A lone tryptophan sits in a loop at this site on a TIGR01741 family protein from Bacillus. The rest of the site mixes acidic side chains, glycines and a nonpolar patch, and the binder facing it is a helical miniprotein of 74 residues. Every structure here is predicted, and every verdict on binding is calculated from those models rather than measured.

The target: METKKMEIIYQEIGTKIDEIIPGEWNEIYLYAELSEDSTEAYFFFTSPKKDGFVYSNNIPKVYGVDEGIYDDLLFELYDALEKLREEFKKNEQELWTNLTLILHDSGKFKIEYDYTDVLSPEHNPTEREIIWKYKYLGITPDNENDKIRLANYLKNIEGK

The starting binder: MSEFEKFLARLSGKSLYSQEQIEKEIYDVLKENRDLVLANPDLAPRILMKRGLPYKTIYRNQDYVAKVIEELRQ

Folding the sequences together gives this model.
Amino acid sequence: METKKMEIIYQEIGTKIDEIIPGEWNEIYLYAELSEDSTEAYFFFTSPKKDGFVYSNNIPKVYGVDEGIYDDLLFELYDALEKLREEFKKNEQELWTNLTLILHDSGKFKIEYDYTDVLSPEHNPTEREIIWKYKYLGITPDNENDKIRLANYLKNIEGK
Amino acid sequence: MSEFEKFLARLSGKSLYSQEQIEKEIYDVLKENRDLVLANPDLAPRILMKRGLPYKTIYRNQDYVAKVIEELRQ
Repeated sequence: METKKMEIIYQEIGTKIDEIIPGEWNEIYLYAELSEDSTEAYFFFTSPKKDGFVYSNNIPKVYGVDEGIYDDLLFELYDALEKLREEFKKNEQELWTNLTLILHDSGKFKIEYDYTDVLSPEHNPTEREIIWKYKYLGITPDNENDKIRLANYLKNIEGK
Repeated sequence: MSEFEKFLARLSGKSLYSQEQIEKEIYDVLKENRDLVLANPDLAPRILMKRGLPYKTIYRNQDYVAKVIEELRQ
């Protein structure tokens, strides 16, 4: 579903992500997981002045940003994401549980919604993060237990 | 310029405001709050944010912010 109101909310989300990143960036990959009671989000970005992906929660350390200011900016992003979910609810659309947002410095913008019940006992938050990082960032985990988790996931979807 | 084109320009690093406009706003806001800023220089970023400057802009101009605070002491 796309409306003028939705477009304004998408621009607000993109603006908040851009404002959180003190330096220049090229590509942004955001994961957000929302329910009636909670909002959690993180993102990874590339920068012309840094090698590889920068994890959003490392921004205070990497850029010397006050943690309180970073937290305030992050909560503003949460508010914008909550506005998006509320807009789906107001328009009686199916409510997604998580999304992936991809933003390129060219202005290209892509959002993918997912409706998986992430609170199901068969799903693990650590496993979701590992799989997401592999799928969207091409990153494999460093430790052996997480490598096994990823390998098992890939084997389980092999026949699909 | 359409709203979507303004969004793209912002994300591509293009500012809708000149450096001179940014510096004037920083100066004016800090001068307006001189006593508070001189007593608590660490509050300058939050004072500027409350007036609507994005933190990214403040971060990129932090040397100028420090310069203004020093000038206001005189």

At the start, Phe7, Leu8 and Leu11 in the binder's first helix rest against the target, while its third and fourth helices cover target Ile69 and Pro22. Each trial changes the template, meaning the best binder so far, and is judged against it.

What does Leu11→Met/Tyr55→Lys do to the starting binder?

Result: The pair scores below the start and is dropped. Binder Leu11 lies against target Gly14 and Asp18, and Tyr55 covers the target's nonpolar Val65, Ile69 and Leu73. The variant cannot be placed reliably. A charged lysine probably suits that greasy patch poorly, though the methionine may share the blame.

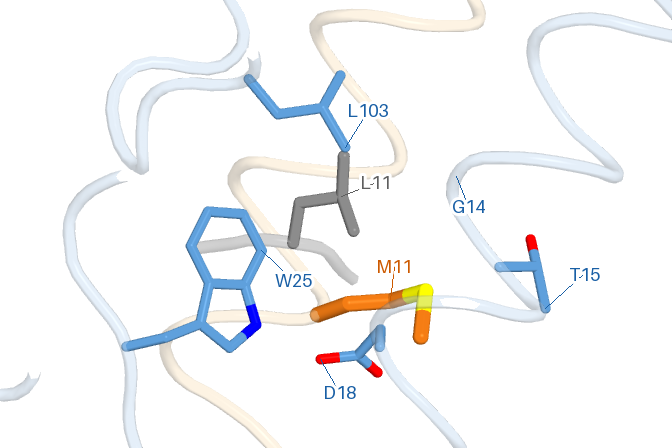
Leu11→Met near target Gly14, Asp18 and Trp25, with the old side chain gray, the new one orange and target residues blue. These views use one predicted model apiece and draw its polar contacts as dashes; the description keeps to bonds found in a majority of the models.

How does Leu36→Glu/Pro54→Tyr fare?

Result: It is strongly favored by the calculation and becomes the template. In the binder's loop, Pro54 touches only target Glu19. Tyr54 lies along target Thr15, Asp18 and Glu19, hydrogen bonding to Asp18 and to the backbone of Thr15 and Glu19. Binder Met49, Tyr55 and Tyr59 also gain packing. Position 36, in the second helix, makes no lasting contact either way, so the tyrosine is the likelier cause, although this trial cannot separate them.

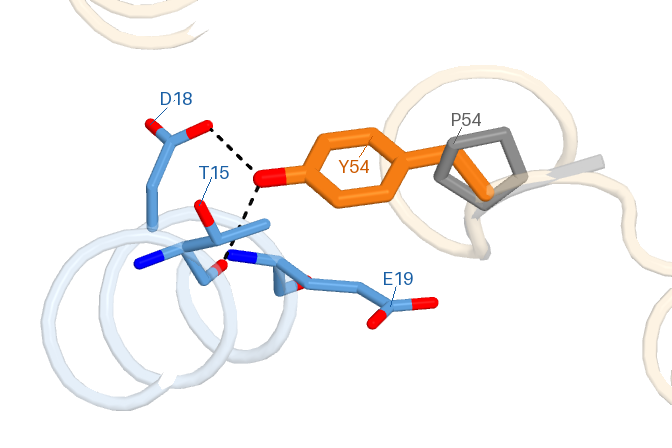
Pro54→Tyr beside target Thr15, Asp18 and Glu19.

What comes of Leu8→Tyr/Lys56→Asn?

Result: Predicted binding is reduced, and the template stands. Either side chain at binder position 8 meets target Gly107. In the fourth helix, Asn56 still hydrogen bonds to target Asp18, but gives up lysine's salt bridge there and its bond to the backbone of target Gly23. Binder Tyr54 also loses hold of Asp18. Removing a positive charge beside this acidic stretch is a plausible cost.

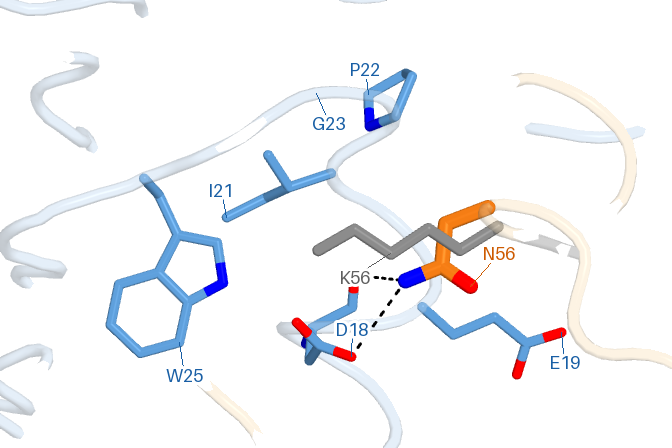
Lys56→Asn among target Asp18, Glu19, Pro22 and Gly23.

What is the effect of Leu11→Ile?

Result: It scores above the template and is carried forward. Isoleucine keeps leucine's contacts with target Asp18 and Trp25, the loop tryptophan, and reaches target Gly107, which binder Leu8 releases. A side chain that branches closer to the backbone may fit this spot more neatly.

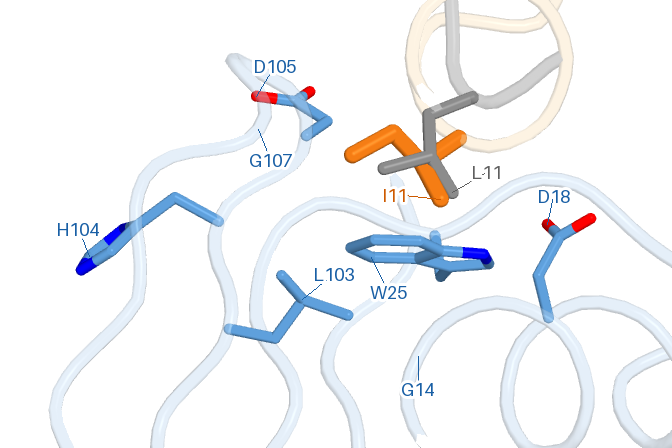
Leu11→Ile with target Asp18, Trp25 and Gly107.

How does the calculation treat Phe7→Met/Leu8→Tyr?

Result: The pair is strongly disfavored and is set aside. Binder Phe7 lies on target Gln11 and Gly14, whereas Met7 meets Gln11 and Phe109. Tyr8 spreads over target Trp25, Asp105, Ser106 and Gly107 and bonds to the Asp105 backbone, where leucine only grazed the surface. Yet binder Phe4 leaves target Gln11, and Ile11 leaves target Gly107. The new contacts may come at the price of a well-seated first helix.

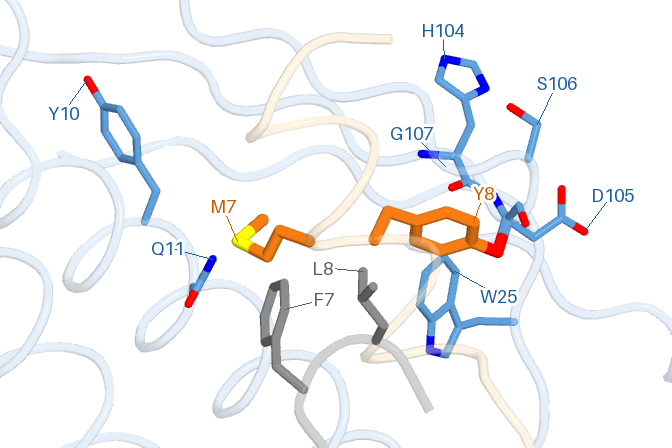
Phe7→Met/Leu8→Tyr near target Gln11, Trp25, Asp105 and Gly107, with the old binder laid onto the new pose.

What about Phe7→Asp?

Result: It is predicted to weaken binding greatly and is not kept. Without the ring that covers target Gln11 and Gly14, the model finds no dependable arrangement. Glycine leaves room for a broad nonpolar group to settle against a helix, and a short, charged aspartate is probably a poor substitute.

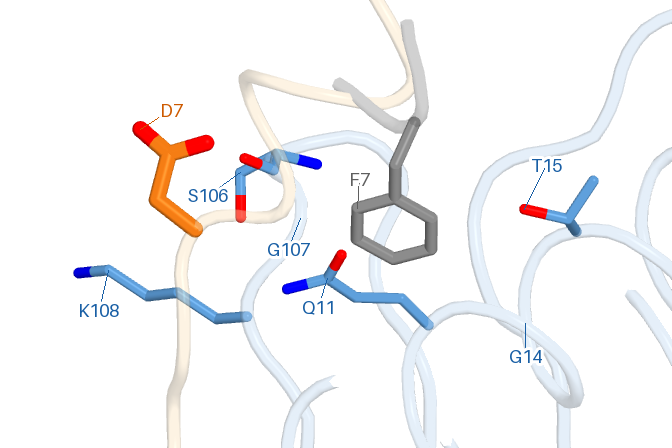
Phe7→Asp near target Gln11, Gly14 and Gly107, with the variant laid onto the earlier design's pose.

Where does Arg10→Asn land?

Result: It scores far below the template, which is retained. Arg10, in the binder's first helix, only brushes target Thr15 and Asp18. Asn10 has no consistent partner, and binder Ile11 slips off target Gly107. These contacts hardly explain so large a drop, though longer-range attraction between arginine and the acidic surface might.

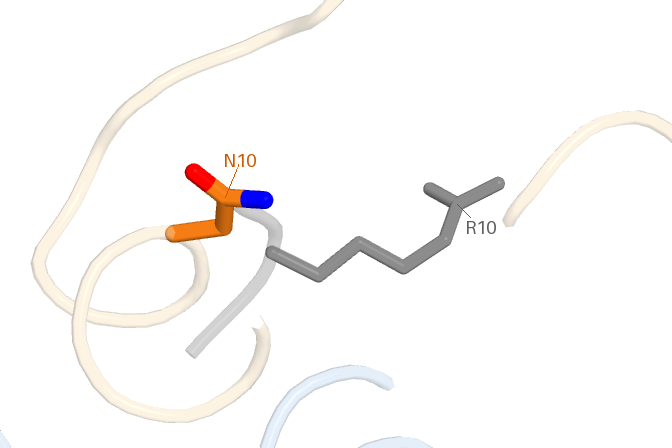
Arg10→Asn with the old binder laid onto the new pose and no target residue near enough to draw.

What follows from Arg46→Leu/Tyr55→His?

Result: The variant is far inferior by the score and is discarded. From the binder's third helix, Arg46 forms salt bridges with target Asp66 and Asp72 and leans on Ile69. Binder Tyr55 covers the nonpolar patch and target Glu19. Leucine cannot pair with acids, and histidine is smaller and more polar than tyrosine, so either could be costly. The new complex is too uncertain to show which.

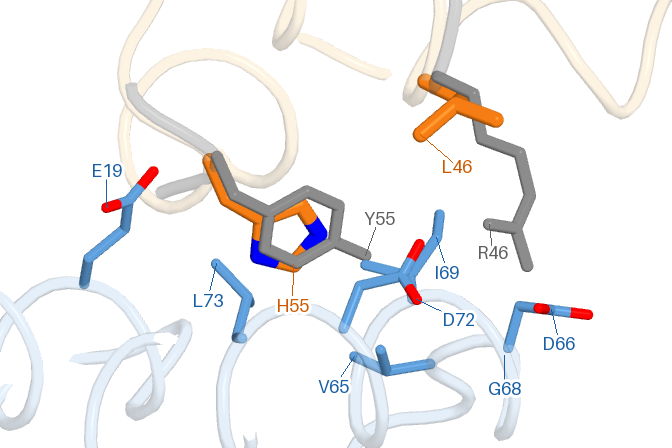
Arg46→Leu/Tyr55→His with target Val65, Asp66, Ile69, Asp72 and Leu73.

How does Tyr59→Met compare?

Result: Predicted binding is sharply reduced, so tyrosine stays. In the binder's fourth helix, Tyr59 nestles against target Pro22, Tyr63 and Val65 and hydrogen bonds to the Tyr63 backbone. The methionine variant has no trustworthy placement. Being nonpolar seems insufficient here, suggesting that the ring, its hydroxyl or both matter.

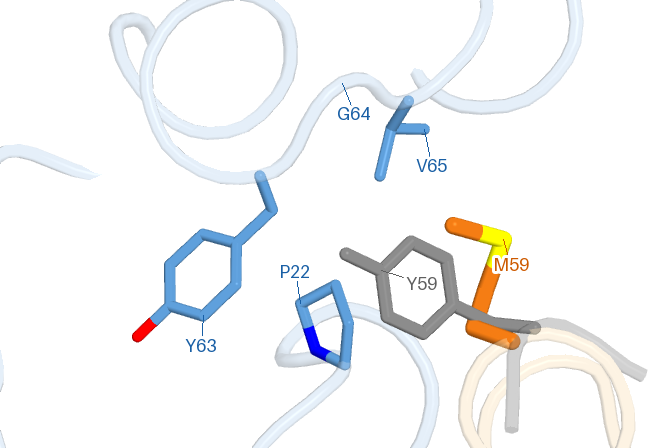
Tyr59→Met beside target Pro22, Tyr63 and Val65.

What happens with Tyr54→Lys/Arg60→Lys?

Result: The calculation heavily disfavors the pair, and neither change is kept. Binder Lys54 makes a salt bridge with target Glu19 but lacks tyrosine's hydrogen bonds and its packing against target Thr15. Binder position 60 only skims the target before and after. The whole binder shifts, with Met49 leaving target Leu73. A matching charge apparently cannot make up for what is lost.

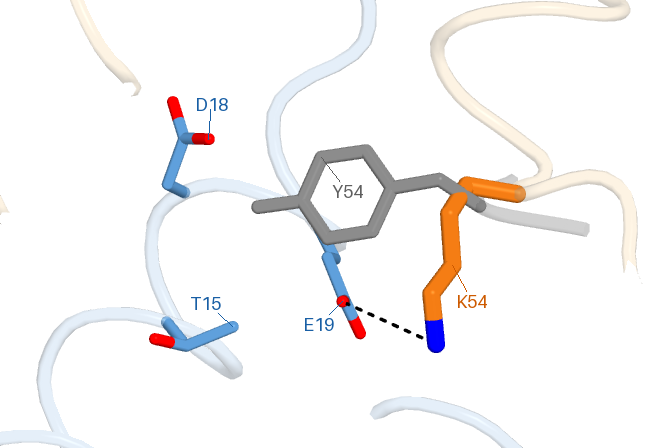
Tyr54→Lys facing target Thr15, Asp18 and Glu19.

And Phe4→Gln/Phe7→Val?

Result: This scores far below the template and is dropped. Both binder rings rest on target Gln11, with Phe7 also covering target Gly14, and neither replacement holds a contact. The binder moves, and its Ile11 trades target Trp25 and Gly107 for Gly14. One or both rings probably help keep the first helix in position.

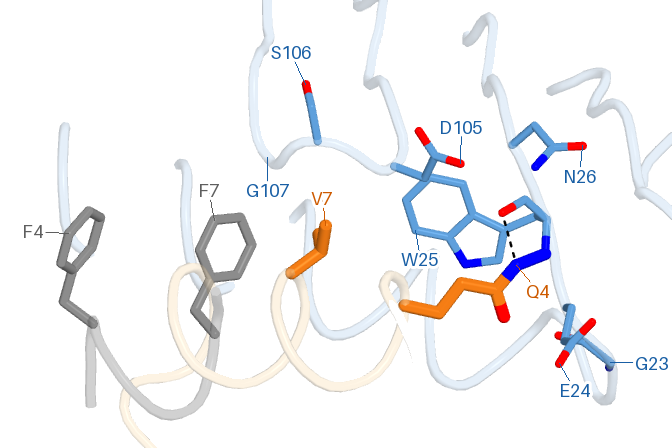
Phe4→Gln/Phe7→Val with target Trp25, Asp105 and Gly107, the old binder laid onto the new pose.

What does Arg46→Gln/Lys56→Val bring?

Result: It is predicted to weaken binding severely, leaving the template in place. The changes remove the charges that pair binder Arg46 with target Asp66 and Asp72, and binder Lys56 with target Asp18. No convincing complex emerges. This fits a need for positive partners opposite those acids, although neither position is tested alone.

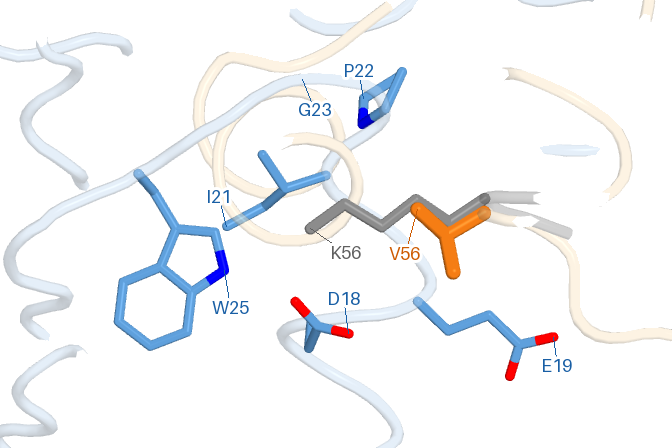
Lys56→Val near target Asp18, Pro22 and Gly23, with the variant laid onto the earlier design's pose.

What if Tyr54→Pro restores the original loop residue?

Result: The reversal is far inferior by the score and is rejected. Proline again touches only target Glu19, tyrosine's hydrogen bonds vanish, and binder Arg46 loses its salt bridge to target Asp66. Because binder Glu36 is still present, this trial shows that Tyr54 matters to the prediction independently.

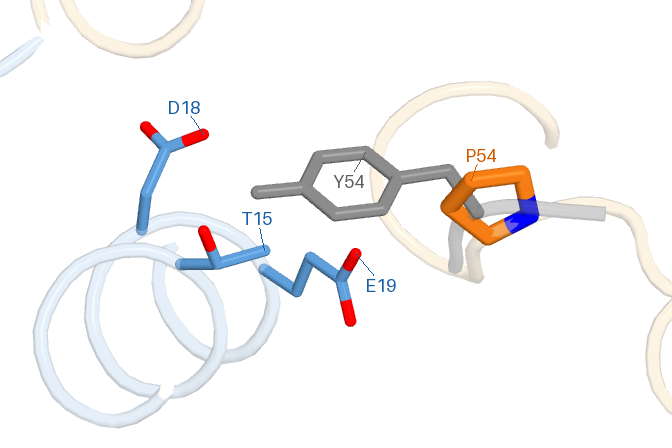
Tyr54→Pro alongside target Thr15, Asp18 and Glu19.

How does Phe4→Tyr/Ala9→Leu perform?

Result: Predicted binding is improved, and both changes join the template. Binder Tyr4 sits on target Gln11 just as phenylalanine does, while position 9, also in the first helix, has no regular contact in either form. The contacts do not explain the gain, and neither change can claim it alone.

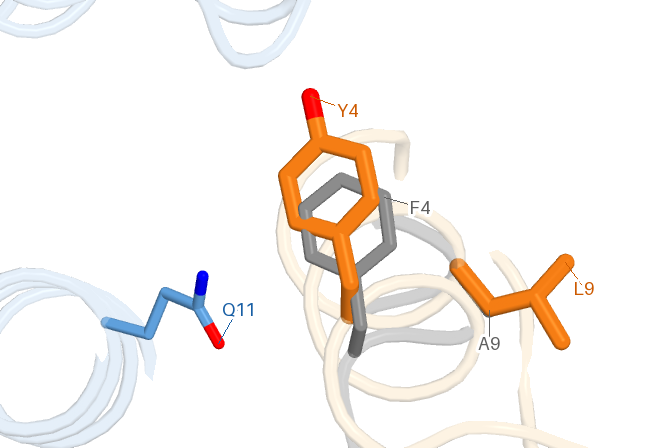
Phe4→Tyr/Ala9→Leu with target Gln11.

What does the calculation make of Tyr54→Gly?

Result: It is strongly disfavored, and tyrosine remains. With no side chain, glycine scarcely reaches target Glu19 and loses the bonds to target Thr15, Asp18 and Glu19. Binder Arg10 gains a salt bridge to Glu19, but Tyr59 loses its bond to the target Tyr63 backbone. Lost packing, and perhaps a floppier loop, would account for the drop.

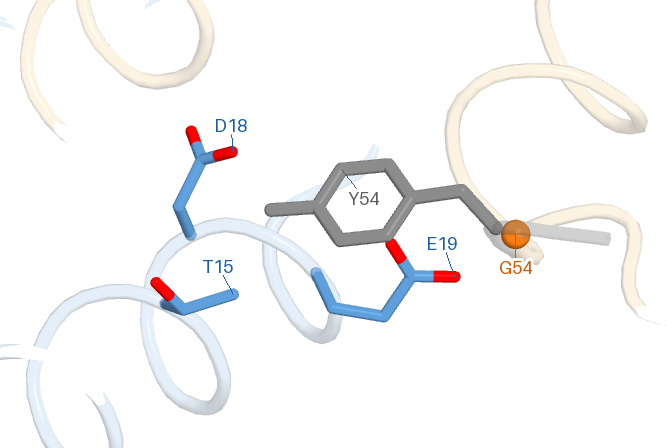
Tyr54→Gly opposite target Thr15, Asp18 and Glu19.

How does Ile11→Val/Arg60→Gln turn out?

Result: The pair is superior by the score and is adopted. The smaller Val11 stays against target Trp25 but no longer reaches target Gly107. In the fourth helix, Gln60 hydrogen bonds to the backbone of target Pro22, which arginine merely brushes in the template. Binder Lys56 gains packing with target Glu19, while Arg46 loses it with target Gly68. The new bond may help, but the valine could contribute too.

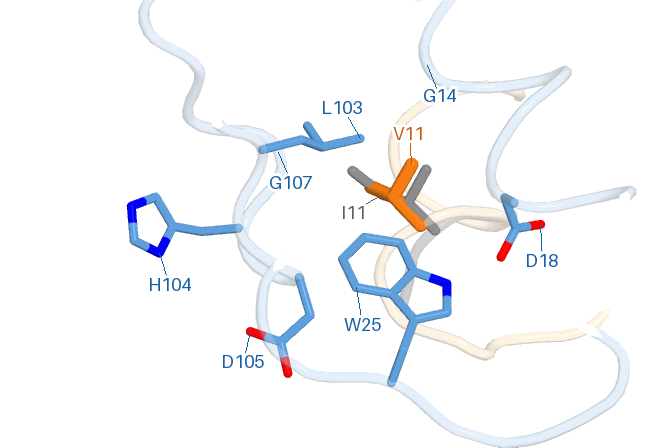
Ile11→Val near target Asp18, Trp25 and Gly107.

The best design overall scores far above the start and carries Phe4→Tyr/Ala9→Leu/Leu11→Val/Leu36→Glu/Pro54→Tyr/Arg60→Gln.

Its sequence: MSEYEKFLLRVSGKSLYSQEQIEKEIYDVLKENRDEVLANPDLAPRILMKRGLYYKTIYQNQDYVAKVIEELRQ

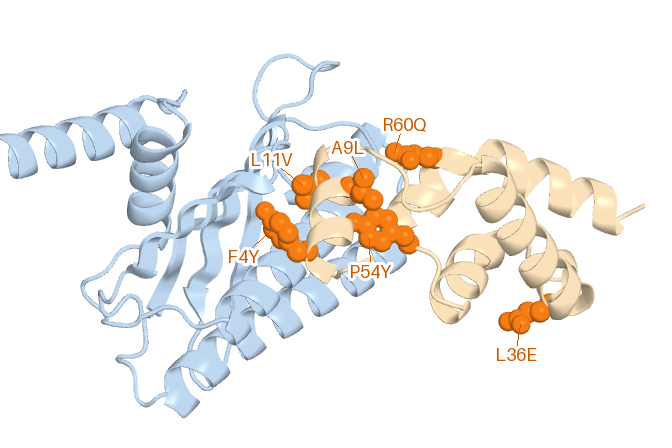
The final complex, with the target pale blue, the binder pale orange and side chains that differ from the start as orange spheres.

Against this target, the predictions favor aromatic anchors, and single changes support these most directly. Binder Tyr54 packs and hydrogen bonds along target Thr15, Asp18 and Glu19, Tyr59 fits against target Pro22 and Tyr63, and Phe7 covers target Gln11 and Gly14. Binder position 11 does well with a compact, branched nonpolar side chain, isoleucine or valine, against target Trp25.

On the less direct evidence of paired changes, they also favor binder Tyr55 over the nonpolar patch, a ring at position 4, glutamine at 60, and positive side chains at 46 and 56 facing the target's aspartates. They argue against replacing the anchor rings with small, flexible or charged residues, and possibly against a bulky tyrosine at binder position 8. They also disfavor stripping positive charge from near the target's acidic helices, even at binder Arg10, where little direct contact is visible.